Designing a minibinder against a bacterial 16S rRNA methyltransferase

The target, bacterial 16S rRNA (uracil(1498)-N(3))-methyltransferase: MSRSETRIHLPGPLSAGTTINAPDETVRHLRARRLRAGDALTVFDGKGGEYAARVDTLERRDARLTLTEHRLRESEPPRPFLLLQGVAKGDRMDFAVQKGVELGMTRMIPVITARSTVRLGDERAARRRAHWERVAISACEQCGRNRIPRIDTPCTLETAWSMTADHSGVVLDPDGGTSISDLPAPDGGIALLVGPEGGLSNGEVEEAAGQGFARLALGPRILRAETAGIAALTLLQARFGDLARGDRTF

The starting binder, 67 residues long: DDDDDFESLVDDLRRLVKRARRGEIDEDEVYDLLIEAIYELGPSNFSDFQIDLLLYYYDFFLDEEEE

The two are predicted to dock like this:
Amino acid sequence: MSRSETRIHLPGPLSAGTTINAPDETVRHLRARRLRAGDALTVFDGKGGEYAARVDTLERRDARLTLTEHRLRESEPPRPFLLLQGVAKGDRMDFAVQKGVELGMTRMIPVITARSTVRLGDERAARRRAHWERVAISACEQCGRNRIPRIDTPCTLETAWSMTADHSGVVLDPDGGTSISDLPAPDGGIALLVGPEGGLSNGEVEEAAGQGFARLALGPRILRAETAGIAALTLLQARFGDLARGDRTF
Amino acid sequence: DDDDDFESLVDDLRRLVKRARRGEIDEDEVYDLLIEAIYELGPSNFSDFQIDLLLYYYDFFLDEEEE
Repeated sequence: MSRSETRIHLPGPLSAGTTINAPDETVRHLRARRLRAGDALTVFDGKGGEYAARVDTLERRDARLTLTEHRLRESEPPRPFLLLQGVAKGDRMDFAVQKGVELGMTRMIPVITARSTVRLGDERAARRRAHWERVAISACEQCGRNRIPRIDTPCTLETAWSMTADHSGVVLDPDGGTSISDLPAPDGGIALLVGPEGGLSNGEVEEAAGQGFARLALGPRILRAETAGIAALTLLQARFGDLARGDRTF
Repeated sequence: DDDDDFESLVDDLRRLVKRARRGEIDEDEVYDLLIEAIYELGPSNFSDFQIDLLLYYYDFFLDEEEE
């Protein structure tokens, strides 16, 4: 991981063959990554594609970058993967965002569930979305994605159902369900419902099933909530996505 | 553990930035302390992800509305 070329998100517009003055926040990221004048890096604007770049100068508060080559490389999964994530506390939510990005989610809808302990007014909801978007950007820098997954403003589970219409839904049920092998092939995107650290209530699982979500069982051992979400994403991406491929797409 | 250390660092950062905004300390000093902390502690104690968040919070606290 630490051996790969540094990747830095830089809001557009970007153009090959140009030299730019980095914004203050980018200067700090370059310094934090210990880059020096002459170092190569990859720059992306989050909307697809990337640029080969070089650090021309890097000073305490100023940096110049030259963008040399535009590359149309992508690491996106072959279908939409929607993560309905029960809002969790602090670093647990950050972990869910980070690993969701790494495992190929294309959109996250943070949902307030019965066991979510976080209170969200309108302004706090907007700040949380911005924070999680920053987490997603950092995960894209690390994992090589050039498209930043959409992070929605938190909403109730009831509101979220209307956003899943073009997706085959899956919900984890610790009491049993179908196996990954027996899930029907999705017609479009996939939506996965994952609870917060305390899990979903039985009523919430039943409500999801009433919305047409398939109940997925994950083997014979009891998985902790954070493990179950990652495992489910992994299995869905292996079967219906790109995680079973043996090659890297660059 | 790492989570407690990071949250404490974010809290310390917020307090330092607020003091700088009030003119009680030099903003350049806070910036230098932030970069020095990342250099001294980052590779051993914090992931690249946590470092990116710390830098995001520095900008956020500089622009945060008071009252």

The site is largely helical and rich in arginine. The binder's second helix faces target R28, R31, R34, R60 and R61, while its third helix lies against target H29, H131, R134 and S138, near the acidic E25 and E141. All structures and changes in binding described here are predicted, and none is measured. Each variant is built on the best design so far, called the parent, and its mutations carry forward only if it replaces that parent.

Compared with the parent, does D52->G improve predicted binding? No, it declines. Binder D52, in the third helix, hydrogen-bonds to target H29 and S138 and forms a salt bridge with R33. The variant cannot be placed reliably on the target, but glycine has no side chain to make these bonds and may also loosen the helix.

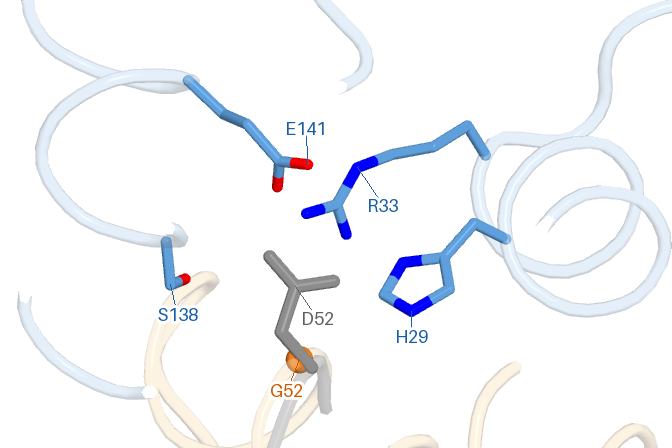
D52->G beside target H29, R33, S138 and E141, with the old side chain in gray, the new residue in orange and the target's residues in blue. The close-ups each come from a single predicted structure, whose polar contacts are dashed; the text follows the consensus of the predictions, so the two can differ.

Is the F60->Y variant predicted to bind better, worse or the same? The same. Binder F60, late in the third helix, rests against target R127. Tyrosine keeps that contact and adds a hydrogen bond to the same arginine, with no evident benefit.

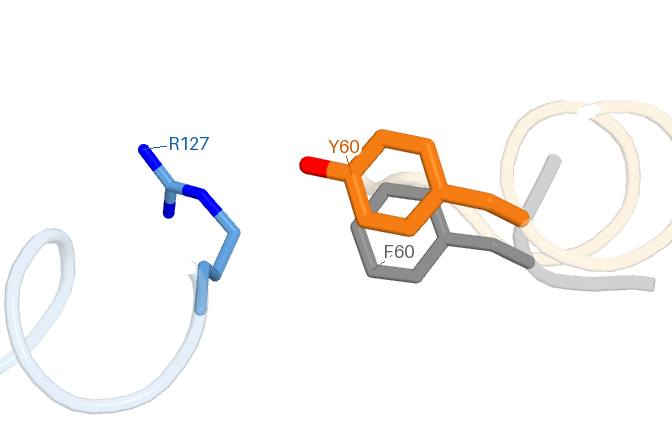
F60->Y beside target R127.

Suppose F49->Y is present. Is a poorer binder expected? No, one about as good as before. Early in the third helix, binder F49 lies against target Q98 and S138. Tyrosine touches target D94, Q98 and V135 and hydrogen-bonds through its backbone to S138, so either ring seems to fit.

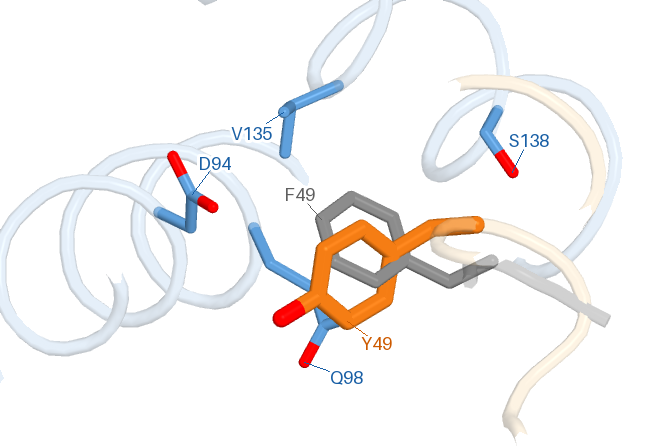
F49->Y with target D94, Q98, V135 and S138.

Does Y57->K improve modelled binding? No, it is on a par with the parent. Binder Y57, in the third helix, touches and hydrogen-bonds to target H131, whereas lysine forms salt bridges with target D91 and D94. The binder also shifts on the target, and the gains and losses appear to cancel.

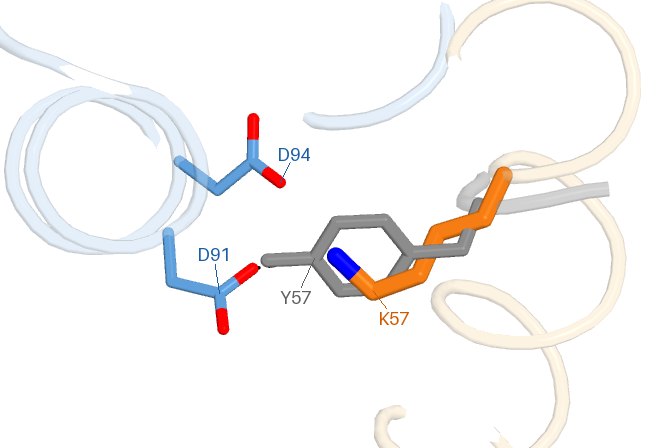
Y57->K near target D91 and D94, with the old binder laid onto the new pose.

How does predicted binding for D59->P/F60->Y/D63->E compare with the parent's? It is worse. In the parent's third helix, D59 pairs with target R28, F60 touches target R127, and D63 has no stable partner. The variant has no dependable placement from which to read new contacts. F60->Y alone is neutral, which points toward the other mutations or the combination, but no single cause is isolated.

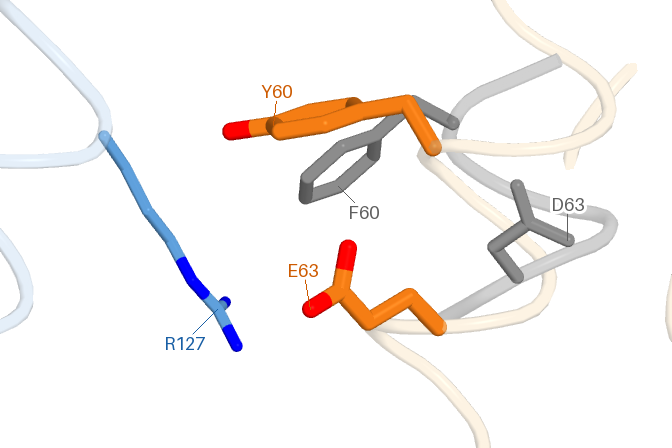
F60->Y/D63->E with target R127, the variant laid onto the parent's pose.

With L55->K in place, is the binder expected to be poorer? Yes, far poorer. Binder L55 sits in the middle of the third helix against target R28 and H29. How the variant would sit is uncertain, but a plausible cause is that lysine replaces a hydrophobic contact with a positive charge in an already positive patch.

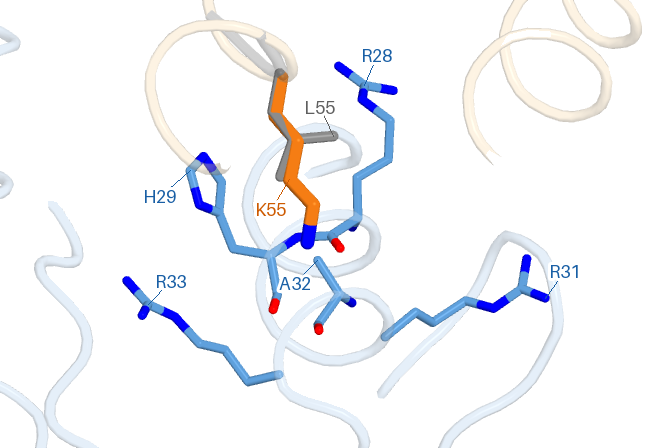
L55->K laid onto the parent's pose, with target R28, H29, R31, A32 and R33.

Does D52->S/Y58->V/F60->Y improve on the parent's computed binding? Yes, and this variant becomes the parent. Binder S52 gives up the aspartate's links to target H29 and R33, but stays against S138 and hydrogen-bonds to E141, where two negative charges previously sat close. Binder V58 loses the tyrosine's contact with target R28, and binder Y60 rests on target H131 instead of R127.

The whole binder shifts too, with new salt bridges from its D28 to target R28 and from its D32 to target R31 and R61. Relief of repulsion at target E141 is a reasonable explanation, although the mutations arrive together and none can take sole credit.

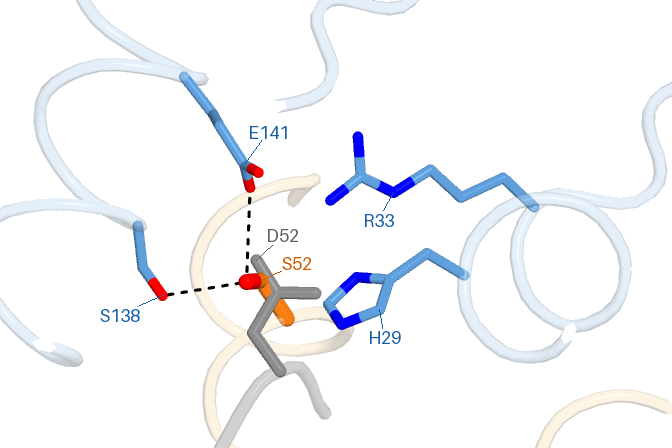
D52->S with target H29, R33, S138 and E141.

Is Y56->R better, worse or the same for predicted binding? Better, and it is carried forward. In the parent's third helix, Y56 hydrogen-bonds to target E25 and touches H29 and R134. Arginine keeps the latter contacts, forms salt bridges with target E25 and E141, hydrogen-bonds to S138 and reaches I137. It seems to fit this spot better than tyrosine, despite the positive target R134 nearby.

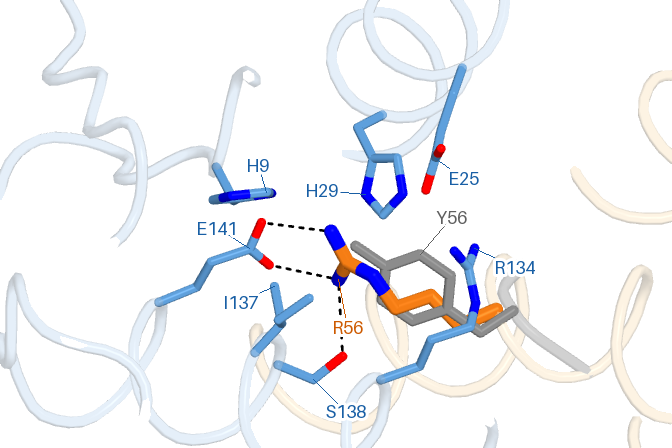
Y56->R among target E25, H29, R134, I137, S138 and E141.

Suppose the binder carries Y31->K. Is it predicted to be poorer? Yes, by a large margin. Binder Y31, in the second helix, lies against target R28. Lysine still touches that arginine but brings a like charge, and the salt bridge from binder R56 to target E25 disappears, along with contacts made by binder I35 and L55. An aromatic ring is a natural partner for arginine, whereas lysine probably repels it.

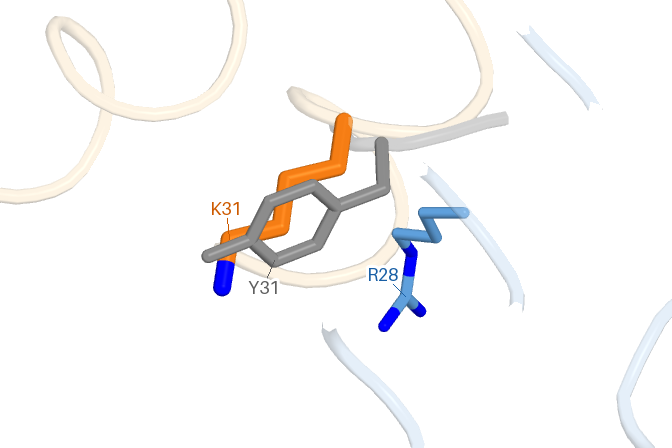
Y31->K beside target R28.

Does the S52->L version show improved binding in the model? No, binding declines sharply. Binder S52 hydrogen-bonds to target S138 and E141. Leucine presses against both, and against target H29, without those bonds, while binder L53 and L55 lose contacts with target V135 and R28. A bulky nonpolar group probably crowds this polar spot. Since glycine also fares poorly, small size alone seems insufficient.

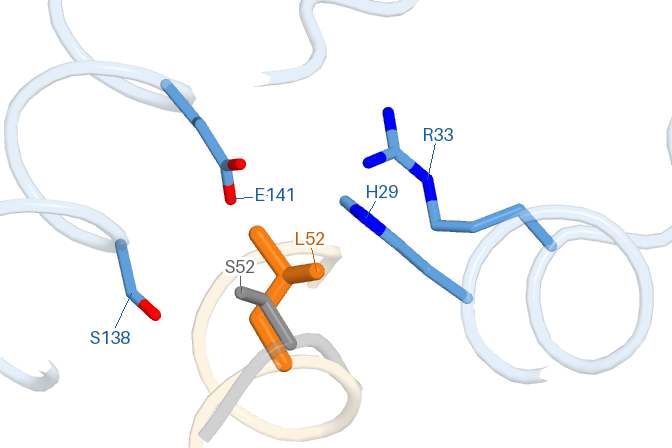
S52->L with target H29, R33, S138 and E141.

Is modelled binding better, worse or unchanged with D48->E? Unchanged. Binder D48, near the start of the third helix, touches target R33, while the longer glutamate touches target Q142 instead. The charge is preserved, and neither contact appears to offer an advantage.

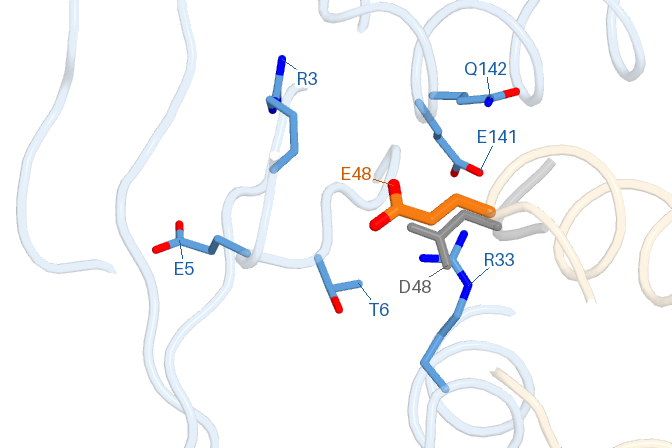
D48->E with target residues including R33, E141 and Q142.

If Y60->F restores the original residue, is a poorer binder expected? No, it is about as good as before. Either ring at binder position 60 rests on target H131. As with the earlier swap in the other direction, the hydroxyl seems to matter little.

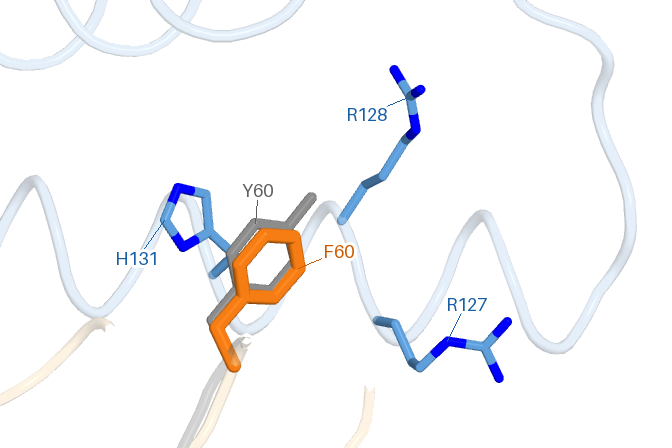
Y60->F with target R127, R128 and H131.

Does D32->E raise predicted binding above the parent's? No, the two are level. Binder D32, in the second helix, forms salt bridges with target R31, R60 and R61. Glutamate drops the link to R61 but keeps the others and leans on R60, so either acid appears to serve this arginine cluster.

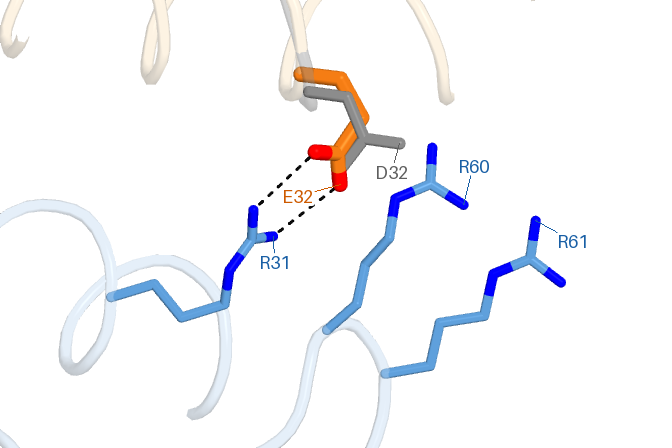
D32->E with target R31, R60 and R61.

Is Y39->Q/Y60->E/E65->D computed to bind better, worse or the same? Worse. In the binder's second helix, Q39 keeps the tyrosine's hydrogen bond to the backbone of target R31 and its contact with R34. Binder E60 stays on target H131, adding a hydrogen bond there and a salt bridge to R134. In the binder's tail, D65 loses the glutamate's salt bridge to target R124. Removing the aromatic rings may cost more than the new polar bonds return, but the effects cannot be separated.

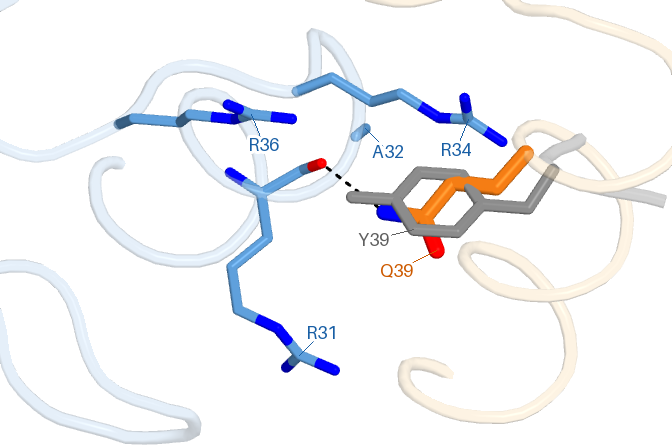
Y39->Q with target R31, A32, R34 and R36.

Suppose R56->H is introduced. Does predicted binding suffer? No, it stays about as good. Histidine at binder position 56 loses the salt bridges to target E25 and E141, keeps touching R134 and hydrogen-bonds to H131. That new contact may compensate. The tie cautions against treating arginine's salt bridges as essential.

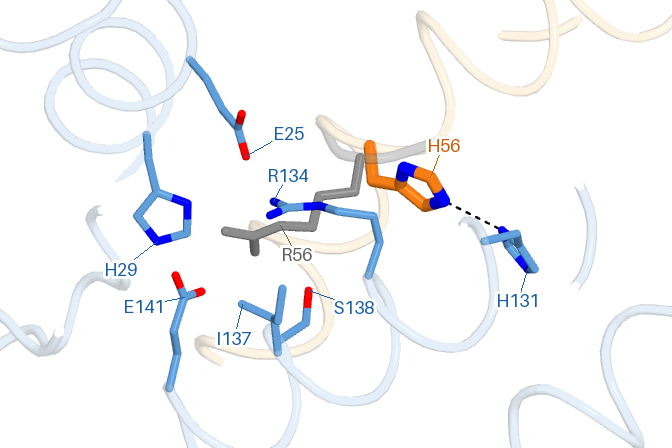
R56->H among target E25, H29, H131, R134, I137, S138 and E141.

Does E65->H improve computed binding? No, it is on a par. Binder E65 pairs with target R124, while histidine finds no lasting partner. A salt bridge from a presumably mobile tail seems to be worth little.

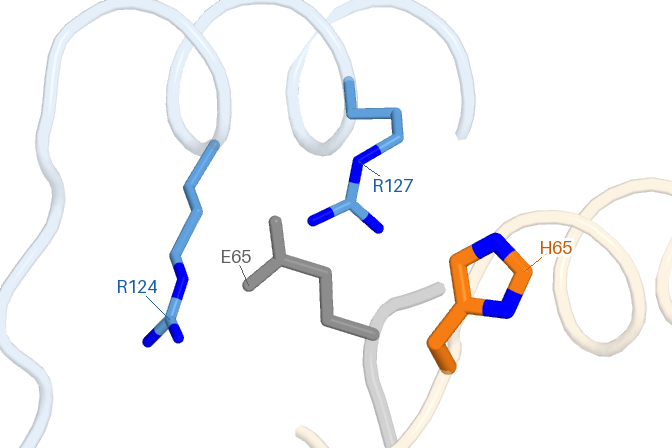
E65->H with target R124 and R127.

Where does Y60->H stand against the parent in predicted binding? About the same. Histidine at binder position 60 lies against target H131 just as tyrosine and phenylalanine do, suggesting that various flat rings can fill this role.

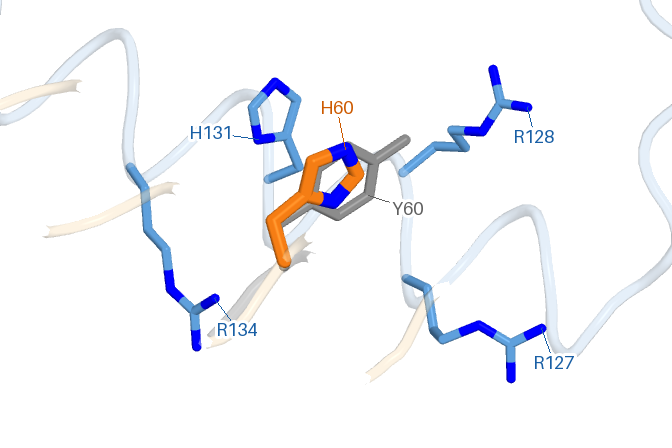
Y60->H with target R127, R128, H131 and R134.

Suppose D59->P is made alone. Is the binder expected to be poorer? No, better, and this variant becomes the parent. Binder D59 forms a salt bridge with target R134, and proline nestles against that residue instead. The contacts do not fully explain the gain, though proline may favorably reshape the late part of the third helix. The same mutation appears in an earlier variant that fares worse, but there it comes with other mutations and replaces an aspartate paired with target R28, so context probably matters.

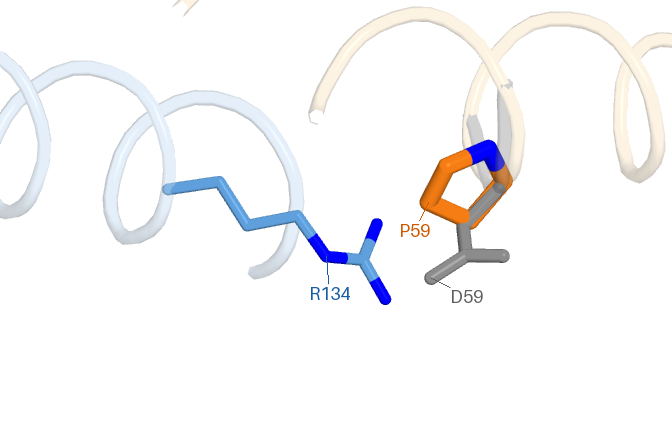
D59->P beside target R134.

The best design overall carries D52->S/Y56->R/Y58->V/D59->P/F60->Y and is predicted to bind far better than the start, with a confidently modelled interface.

Its sequence: DDDDDFESLVDDLRRLVKRARRGEIDEDEVYDLLIEAIYELGPSNFSDFQISLLLRYVPYFLDEEEE

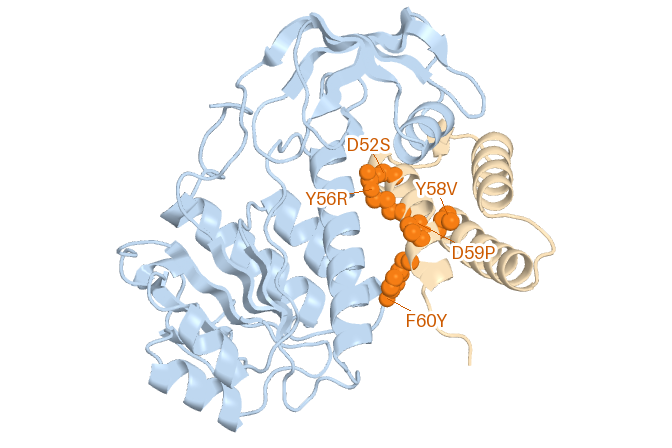
The final complex, with the target in pale blue, the binder in pale orange and the side chains that differ from the start as orange spheres.

The predictions favor a second helix that meets the target's arginines with acidic, aromatic and hydrophobic side chains. Binder D28 and D32 together pair with target R28, R31, R60 and R61, and glutamate also serves at 32. Binder Y31, I35 and Y39 lie against target R28, R31 and R34, respectively.

On the binder's third helix, they favor an aromatic ring at 49 near target Q98 and V135, a small polar serine at 52 for target S138 and E141, and leucine at 55 against target H29 and A32. Arginine or histidine suits binder position 56, proline suits 59 in the final setting, and phenylalanine, tyrosine or histidine suits 60. Binder positions 48, 57 and 65 tolerate the single mutations tried. The clearest things to avoid for predicted binding are lysine at binder position 31 or 55, beside target R28, and either bulky leucine or glycine at binder position 52.